The binder covers a largely nonpolar helix face on its target, a nucleotidyltransferase from Flavobacteriaceae, along with a neighboring strand and a loop whose backbone is open to hydrogen bonding. The binder itself is a helical miniprotein of 64 residues.

Target sequence: MNPEINKIIIETLLPIEPKQIAVFGSYARGEMTEESDIDVLYDFKKCISLFDLVGMKLDLEERLKRKIDLVSKKGLKEWIKPFVMRDLNTIYEKD

Starting binder sequence: NNPGTMAGKKKRLKRAIKTYIALPEQLLKYLDLNSEVTPEIIQDFLDEIAEFIEEVIKAAKEVQ

Folding the sequences together gives this model.
């Protein structure tokens, strides 16, 4: 994983006061290519609007020059969890 | 790009359009991934999307 990429992800999401930020998928596995998306799981302390979520997604995409997939941990369907948790790597966590 | 230049105004319009396109796509992802979706949550999201068109219109008027 790349510390500078992780720093940018954390900095961009901090305004929503996350309990957890994690990466998964090809980036988390060290298999990222120039064409790869970065998959990010987040968990909030507070509610977030769709507008705020999209704003953060677009900010990340501009800074990182690639597609960013933001996935909420809260309310995630049970059948999806194994695919996310397989590669999950937490980069930020607060009690 | 400086906000008052033509290039800056076009950049803001482009950002507003990208945001407007991304809002319904993100809602669709939310529906696909979340098990507990209420009519109230959906309506709040749809209201946000509908209200954002005014920001696109405002940005478009600035590019003249």
């Amino acid at each position: 994983m790349n510390p500078e990429i992780n720093k940018i992800i954390i900095e961009t999401l901090l305004p929503i006061e996350p309990k957890q930020i994690a990466v998964f998928g090809s980036y988390a596995r060290g298999e990222m290519t120039e064409e790869s998306d970065i998959d990010v799981l987040y968990d909030f302390k507070k509610c977030i609007s769709l507008f705020d979520l999209v704003g953060m997604k677009l900010d990340l995409e501009e800074r990182l020059k690639r597609k960013i997939d933001l996935v909420s941990k809260k309310g995630l369907k049970e059948w999806i969890k194994p695919f996310v948790m397989r590669d999950l790597n937490t980069i930020y966590e607060k009690d | 790009n400086n906000p008052g230049t033509m290039a800056g105004k076009k950049k803001r319009l482009k950002r507003a359009i990208k945001t407007y396109i991304a809002l319904p796509e993100q809602l669709l992802k939310y529906l696909d991934l979340n098990s507990e979706v209420t009519p109230e949550i959906i309506q709040d999201f749809l209201d946000e999307i509908a209200e954002f068109i005014e920001e696109v219109i405002k940005a478009a008027k600035e590019v003249q």

All structures and outcomes here are predicted, and none comes from measurement. Each variant edits the binder and is compared with the parent sequence, the best design up to that point.

## Glu48 to Gln

In the Glu48 to Gln variant, predicted binding is about as strong as in the parent sequence, which is retained. From binder helix 2, glutamate hydrogen bonds to the backbone of target Leu50 and Phe51. Glutamine loses the Phe51 bond but keeps the other and still rests against target Ser49 and Leu50, which apparently suffices.

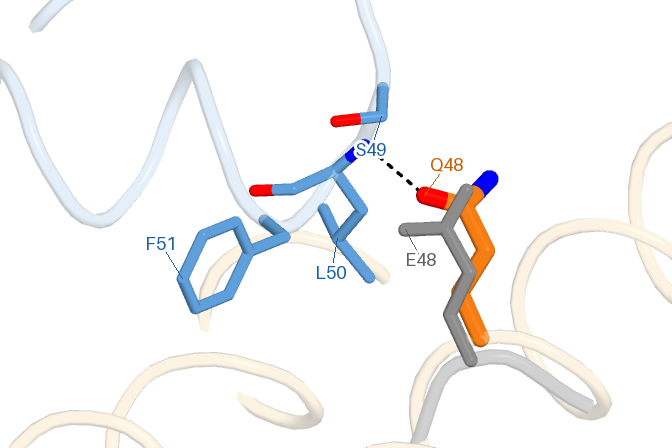
Glu48 to Gln beside target Ser49, Leu50 and Phe51, with the old side chain gray, the new one orange and target residues blue. In every panel, a dashed line is a polar contact in that particular model; only those that persist from model to model count as bonds in the text.

## Glu36 to Asp

The predicted consequence of Glu36 to Asp is strengthened binding, and the edit is kept. In the binder's loop, glutamate has no lasting contact with the target, whereas the shorter aspartate lies against target Gly75. Hydrogen bonds also appear from the binder's Leu31 backbone to target Lys77 and from binder Asn34 to the backbone of target Ser72, suggesting a better seated loop.

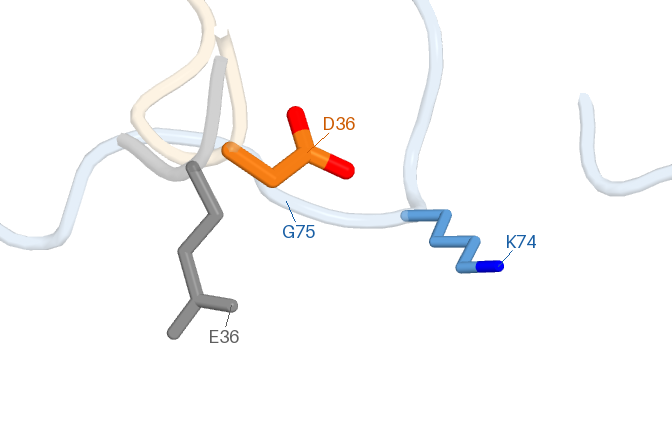
Glu36 to Asp near target Lys74 and Gly75.

## Gln26 to Met

Given Gln26 to Met, predicted binding drops, so glutamine stays. On binder helix 1, Gln26 touches target Leu50, Leu53 and Val54 and hydrogen bonds to the backbone of target Leu70. The variant cannot be placed reliably, but methionine's lack of an amide for that bond is a plausible cause.

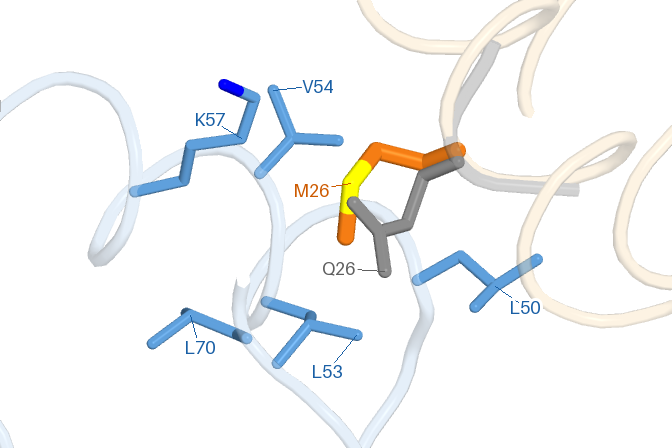
Gln26 to Met among target Leu50, Leu53, Val54 and Leu70.

## Gln26 to Ser

In the Gln26 to Ser variant, modelled binding is weaker than in the parent sequence, and the edit is set aside. Again the bound arrangement is uncertain. Serine can hydrogen bond, but is probably too short to reach target Leu70 or fill glutamine's space.

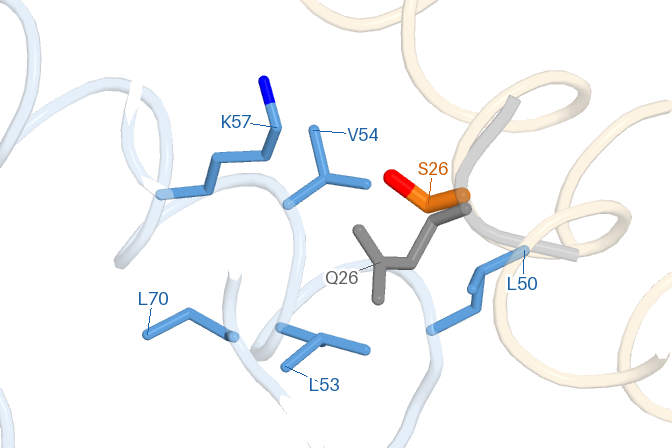
Gln26 to Ser among target Leu50, Leu53, Val54 and Leu70.

## Ser35 to Gln

The expected result of Ser35 to Gln is preserved binding, leaving the parent sequence unchanged. This binder loop residue keeps its backbone bond to target Gly75, trading a side-chain bond there for contact with target Leu76 and Lys77. Binder Asn34 also switches a hydrogen bond from target Ser72 to Gly75. The exchanges seem to cancel.

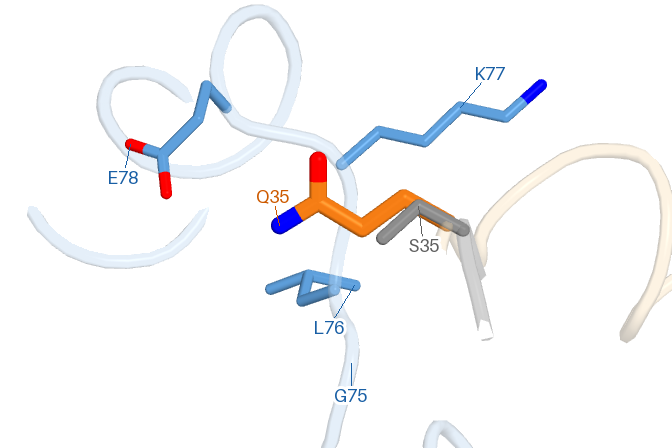
Ser35 to Gln beside target Gly75, Leu76 and Lys77.

## Phe45 to Tyr

With Phe45 to Tyr, computed binding rises, and tyrosine joins the parent sequence. Either ring on binder helix 2 sits against target Leu50. The added hydroxyl has no evident partner, so the contacts do not explain the gain.

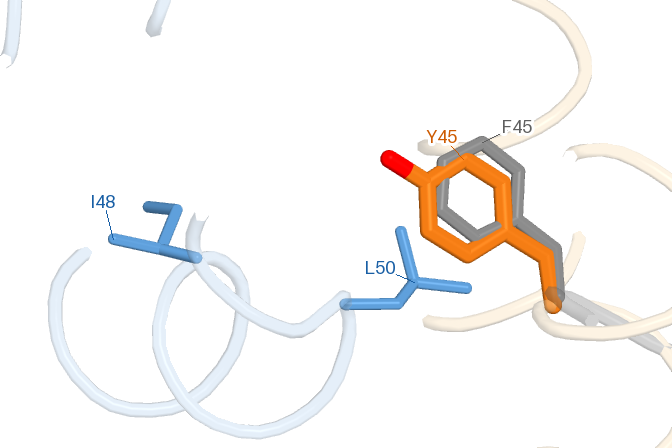
Phe45 to Tyr near target Ile48 and Leu50.

## Leu23 to Arg

In the Leu23 to Arg variant, predicted binding is far weaker than in the parent sequence, and the edit is discarded. From binder helix 1, leucine nestles among target Leu50, Phe51 and Val54. No dependable bound structure emerges for arginine, whose charge is likely costly to bury in this greasy patch.

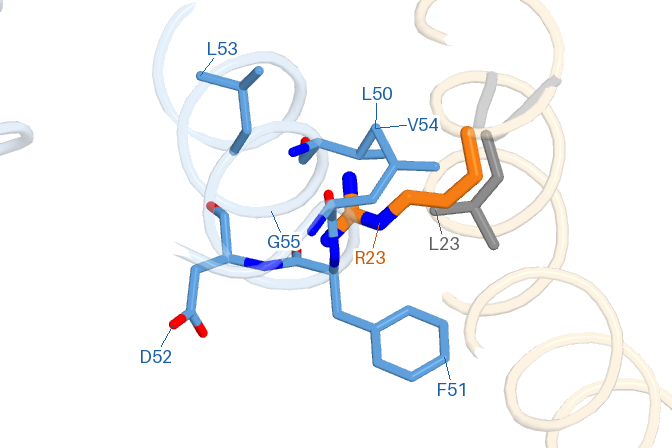
Leu23 to Arg, overlaid on the earlier design's pose, with target Leu50, Phe51 and Val54.

## Glu48 to Tyr

The computed consequence of Glu48 to Tyr is greatly weakened binding, so glutamate remains. The variant's placement is unresolved. Glutamate and glutamine both hydrogen bond to the backbone of target Leu50, and a bulky ring probably cannot fit while doing the same.

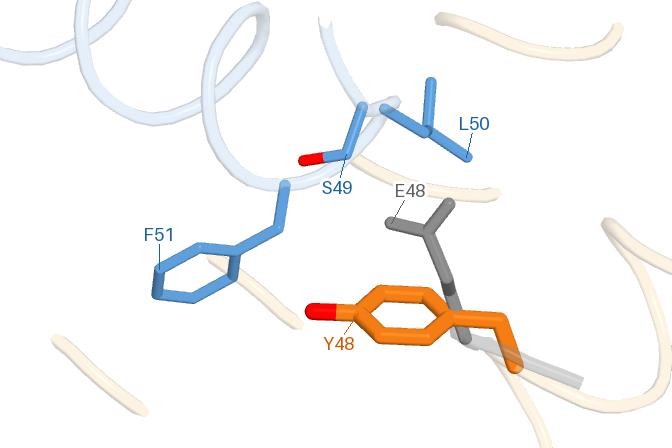
Glu48 to Tyr beside target Ser49, Leu50 and Phe51.

## Gln26 to Val

Given Gln26 to Val, modelled binding falls, and the parent sequence stands. Valine keeps the contacts with target Leu50, Leu53 and Val54 and adds Lys57, but loses the hydrogen bond to target Leu70. Target Val54 also exchanges binder Ala22 for Thr19 as a neighbor. Together with methionine and serine, this suggests that the position needs both glutamine's reach and its polar tip.

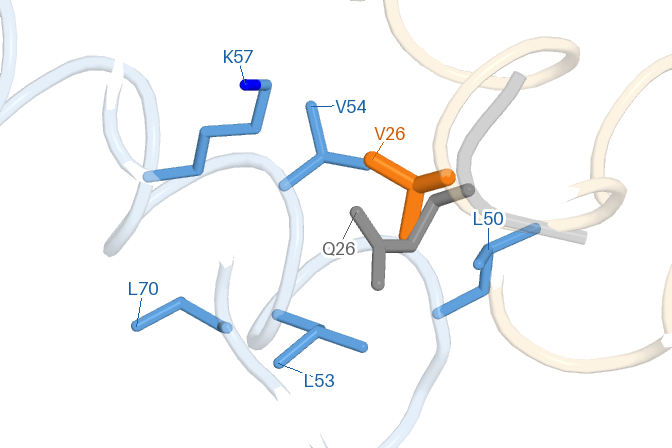
Gln26 to Val among target Leu50, Leu53, Val54, Lys57 and Leu70.

## Arg15 to Leu and Ser35 to Leu

In the variant combining Arg15 to Leu and Ser35 to Leu, predicted binding is much weaker, and neither edit is kept. On binder helix 1, Arg15 forms a salt bridge with target Asp59, bonds to the Gly55 backbone and leans on Leu58, while binder Ser35 bonds to target Gly75. Leucine side chains offer no polar interactions, which may explain the loss, but the variant has no trustworthy pose and the two effects cannot be separated.

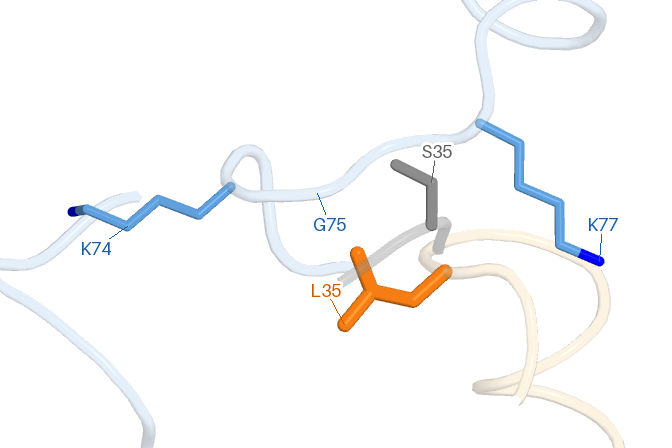
Ser35 to Leu near target Lys74, Gly75 and Lys77.

## Asn34 to Ser

The predicted effect of Asn34 to Ser is weakened binding, so asparagine stays. From the binder's loop, it hydrogen bonds to the backbone of target Ser72 and Lys74. Serine, apparently too short for those bonds, only grazes target Lys74, Gly75 and Lys77, and binder Asp36 loses touch with Gly75.

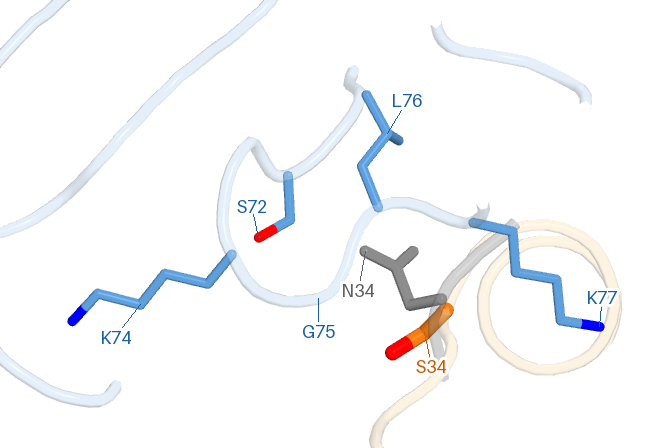
Asn34 to Ser beside target Ser72, Lys74, Gly75 and Lys77.

## Leu23 to Met

With Leu23 to Met, expected binding rises, and the edit is carried forward. Methionine meets the same target residues as leucine: Leu50, Phe51 and Val54. Unlike arginine it keeps the patch nonpolar, and its flexibility may improve the fit, though the contacts alone do not show why it does better.

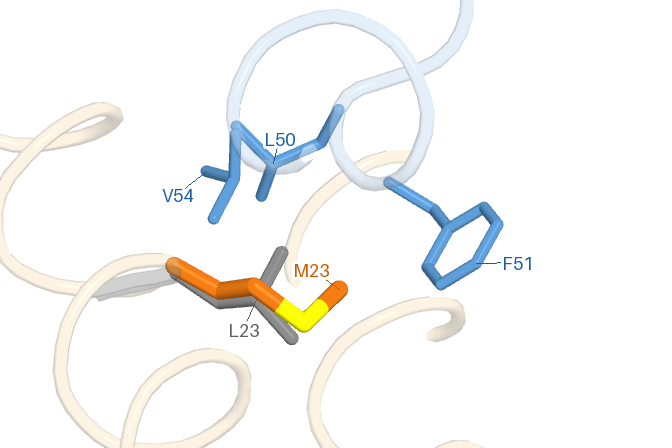
Leu23 to Met among target Leu50, Phe51 and Val54.

## Asp44 to Arg and Phe52 to Gln

In the variant with Asp44 to Arg and Phe52 to Gln, computed binding is stronger than in the parent sequence, which takes on both edits. Both lie on binder helix 2. Arginine brushes target Cys47 where aspartate has no stable contact, and glutamine replaces phenylalanine against target Phe51. These small differences leave the gain unexplained, and neither edit can be credited alone.

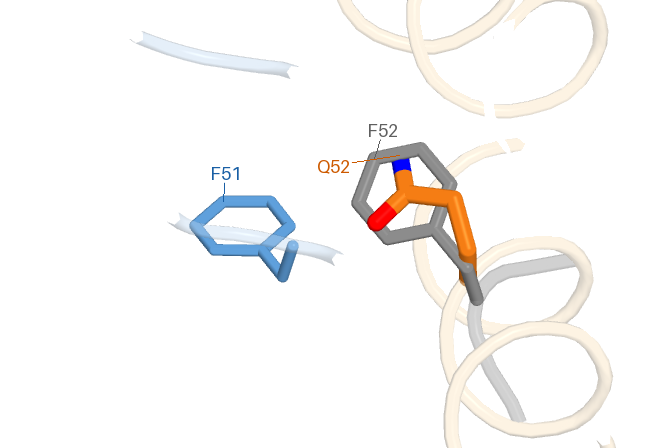
Phe52 to Gln beside target Phe51.

## Thr19 to Trp

The modelled consequence of Thr19 to Trp is weakened binding, and threonine is retained. On binder helix 1, threonine touches only target Phe51, while tryptophan also spreads over Val54, Gly55 and Leu58. Binder Ala22 gains contact with target Leu58, but binder Arg15 loses its hold on target Gly55, Leu58 and Asp59. The large ring appears to displace a more valuable neighbor.

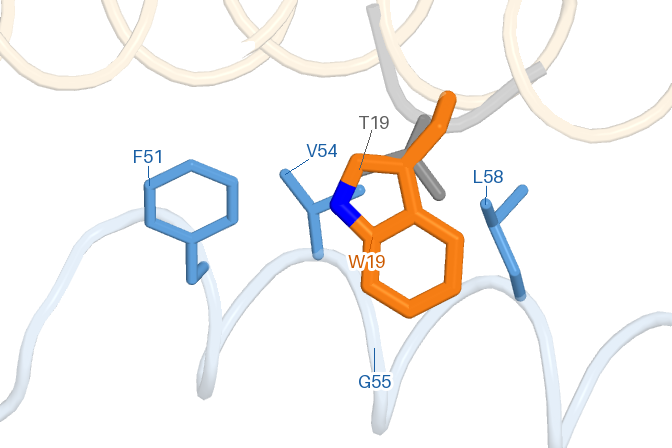
Thr19 to Trp with target Phe51, Val54, Gly55 and Leu58.

## Arg15 to His and Leu33 to Tyr

Given Arg15 to His and Leu33 to Tyr, predicted binding drops, and both edits are left behind. Histidine keeps none of arginine's contacts. At the end of binder helix 1, tyrosine preserves leucine's contacts with target Val71, Lys77 and Ile80 and adds Leu76. Losing the salt bridge to target Asp59 is a likely cost, although tyrosine may also contribute.

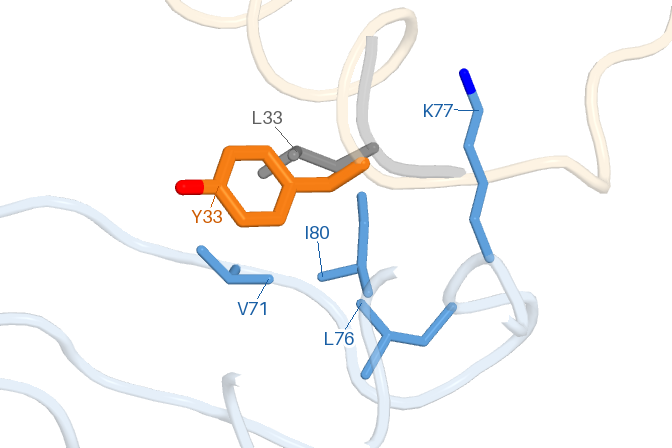
Leu33 to Tyr among target Val71, Leu76, Lys77 and Ile80.

## Leu33 to Ser

In the Leu33 to Ser variant, expected binding is weaker than in the parent sequence, so leucine stays. The backbone bond to target Lys77 survives, but packing against target Val71 and Ile80 disappears, as does the bond from binder Asn34 to target Ser72. A nonpolar side chain here probably helps anchor the adjoining loop.

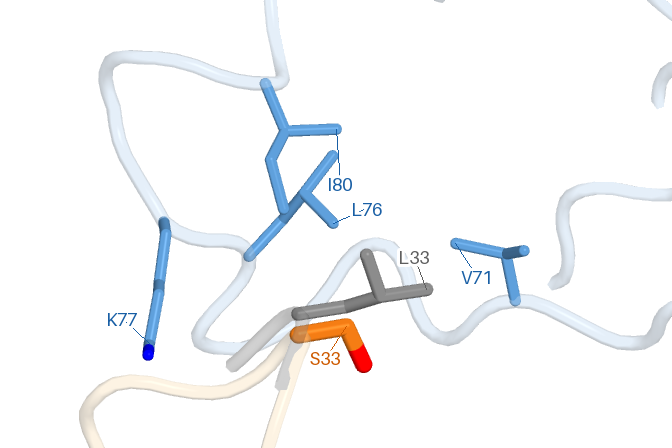
Leu33 to Ser among target Val71, Leu76, Lys77 and Ile80.

## Ala22 to Trp

The computed result of Ala22 to Trp is weakened binding, and the edit is dropped. On binder helix 1, tryptophan keeps alanine's contact with target Val54 and adds Lys57, while binder Lys18 and Leu33 pick up target Leu58 and Trp79, respectively. However, binder Thr19 shifts from target Phe51 to Val54, and binder Glu48 loses its packing against target Leu50 and its bond to Phe51. The extra bulk seems to push the binder out of position.

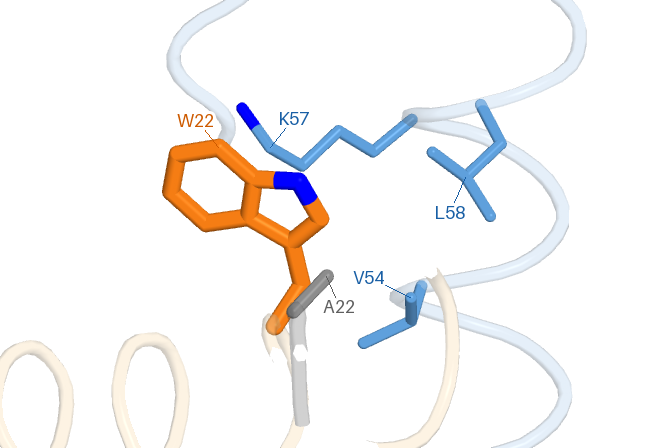
Ala22 to Trp near target Val54, Lys57 and Leu58.

## The design and its target

The best design carries Leu23 to Met, Glu36 to Asp, Asp44 to Arg, Phe45 to Tyr and Phe52 to Gln. It is predicted to bind far better than the starting binder, and its interface is modelled with confidence.

Final binder sequence: NNPGTMAGKKKRLKRAIKTYIAMPEQLLKYLDLNSDVTPEIIQRYLDEIAEQIEEVIKAAKEVQ

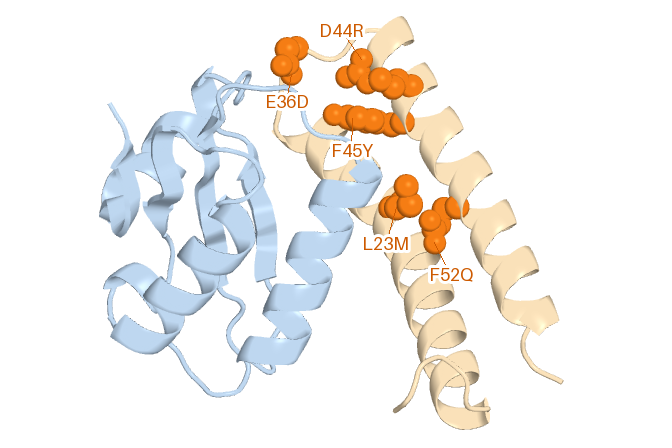
The whole final complex, with the target pale blue, the binder pale orange and side chains that differ from the start as orange spheres.

The predictions favor nonpolar cover for target Leu50, Phe51 and Val54, with methionine at binder position 23, tyrosine at 45 and small residues at 19 and 22. They also favor binder Leu33 against target Val71 and Ile80.

Around that core, they favor polar side chains that reach the target's backbone: binder Gln26, Asn34, glutamate or glutamine at 48, and Arg15, which also pairs with target Asp59. Aspartate is preferred at binder position 36, serine or glutamine serves at 35, and Arg44 and Gln52 are supported only as a pair.

They disfavor arginine at binder position 23, large rings at 19, 22 or 48, and shorter side chains at 26, 33 or 34. On this target, extra contact is not expected to pay when it displaces the polar interactions around the nonpolar patch.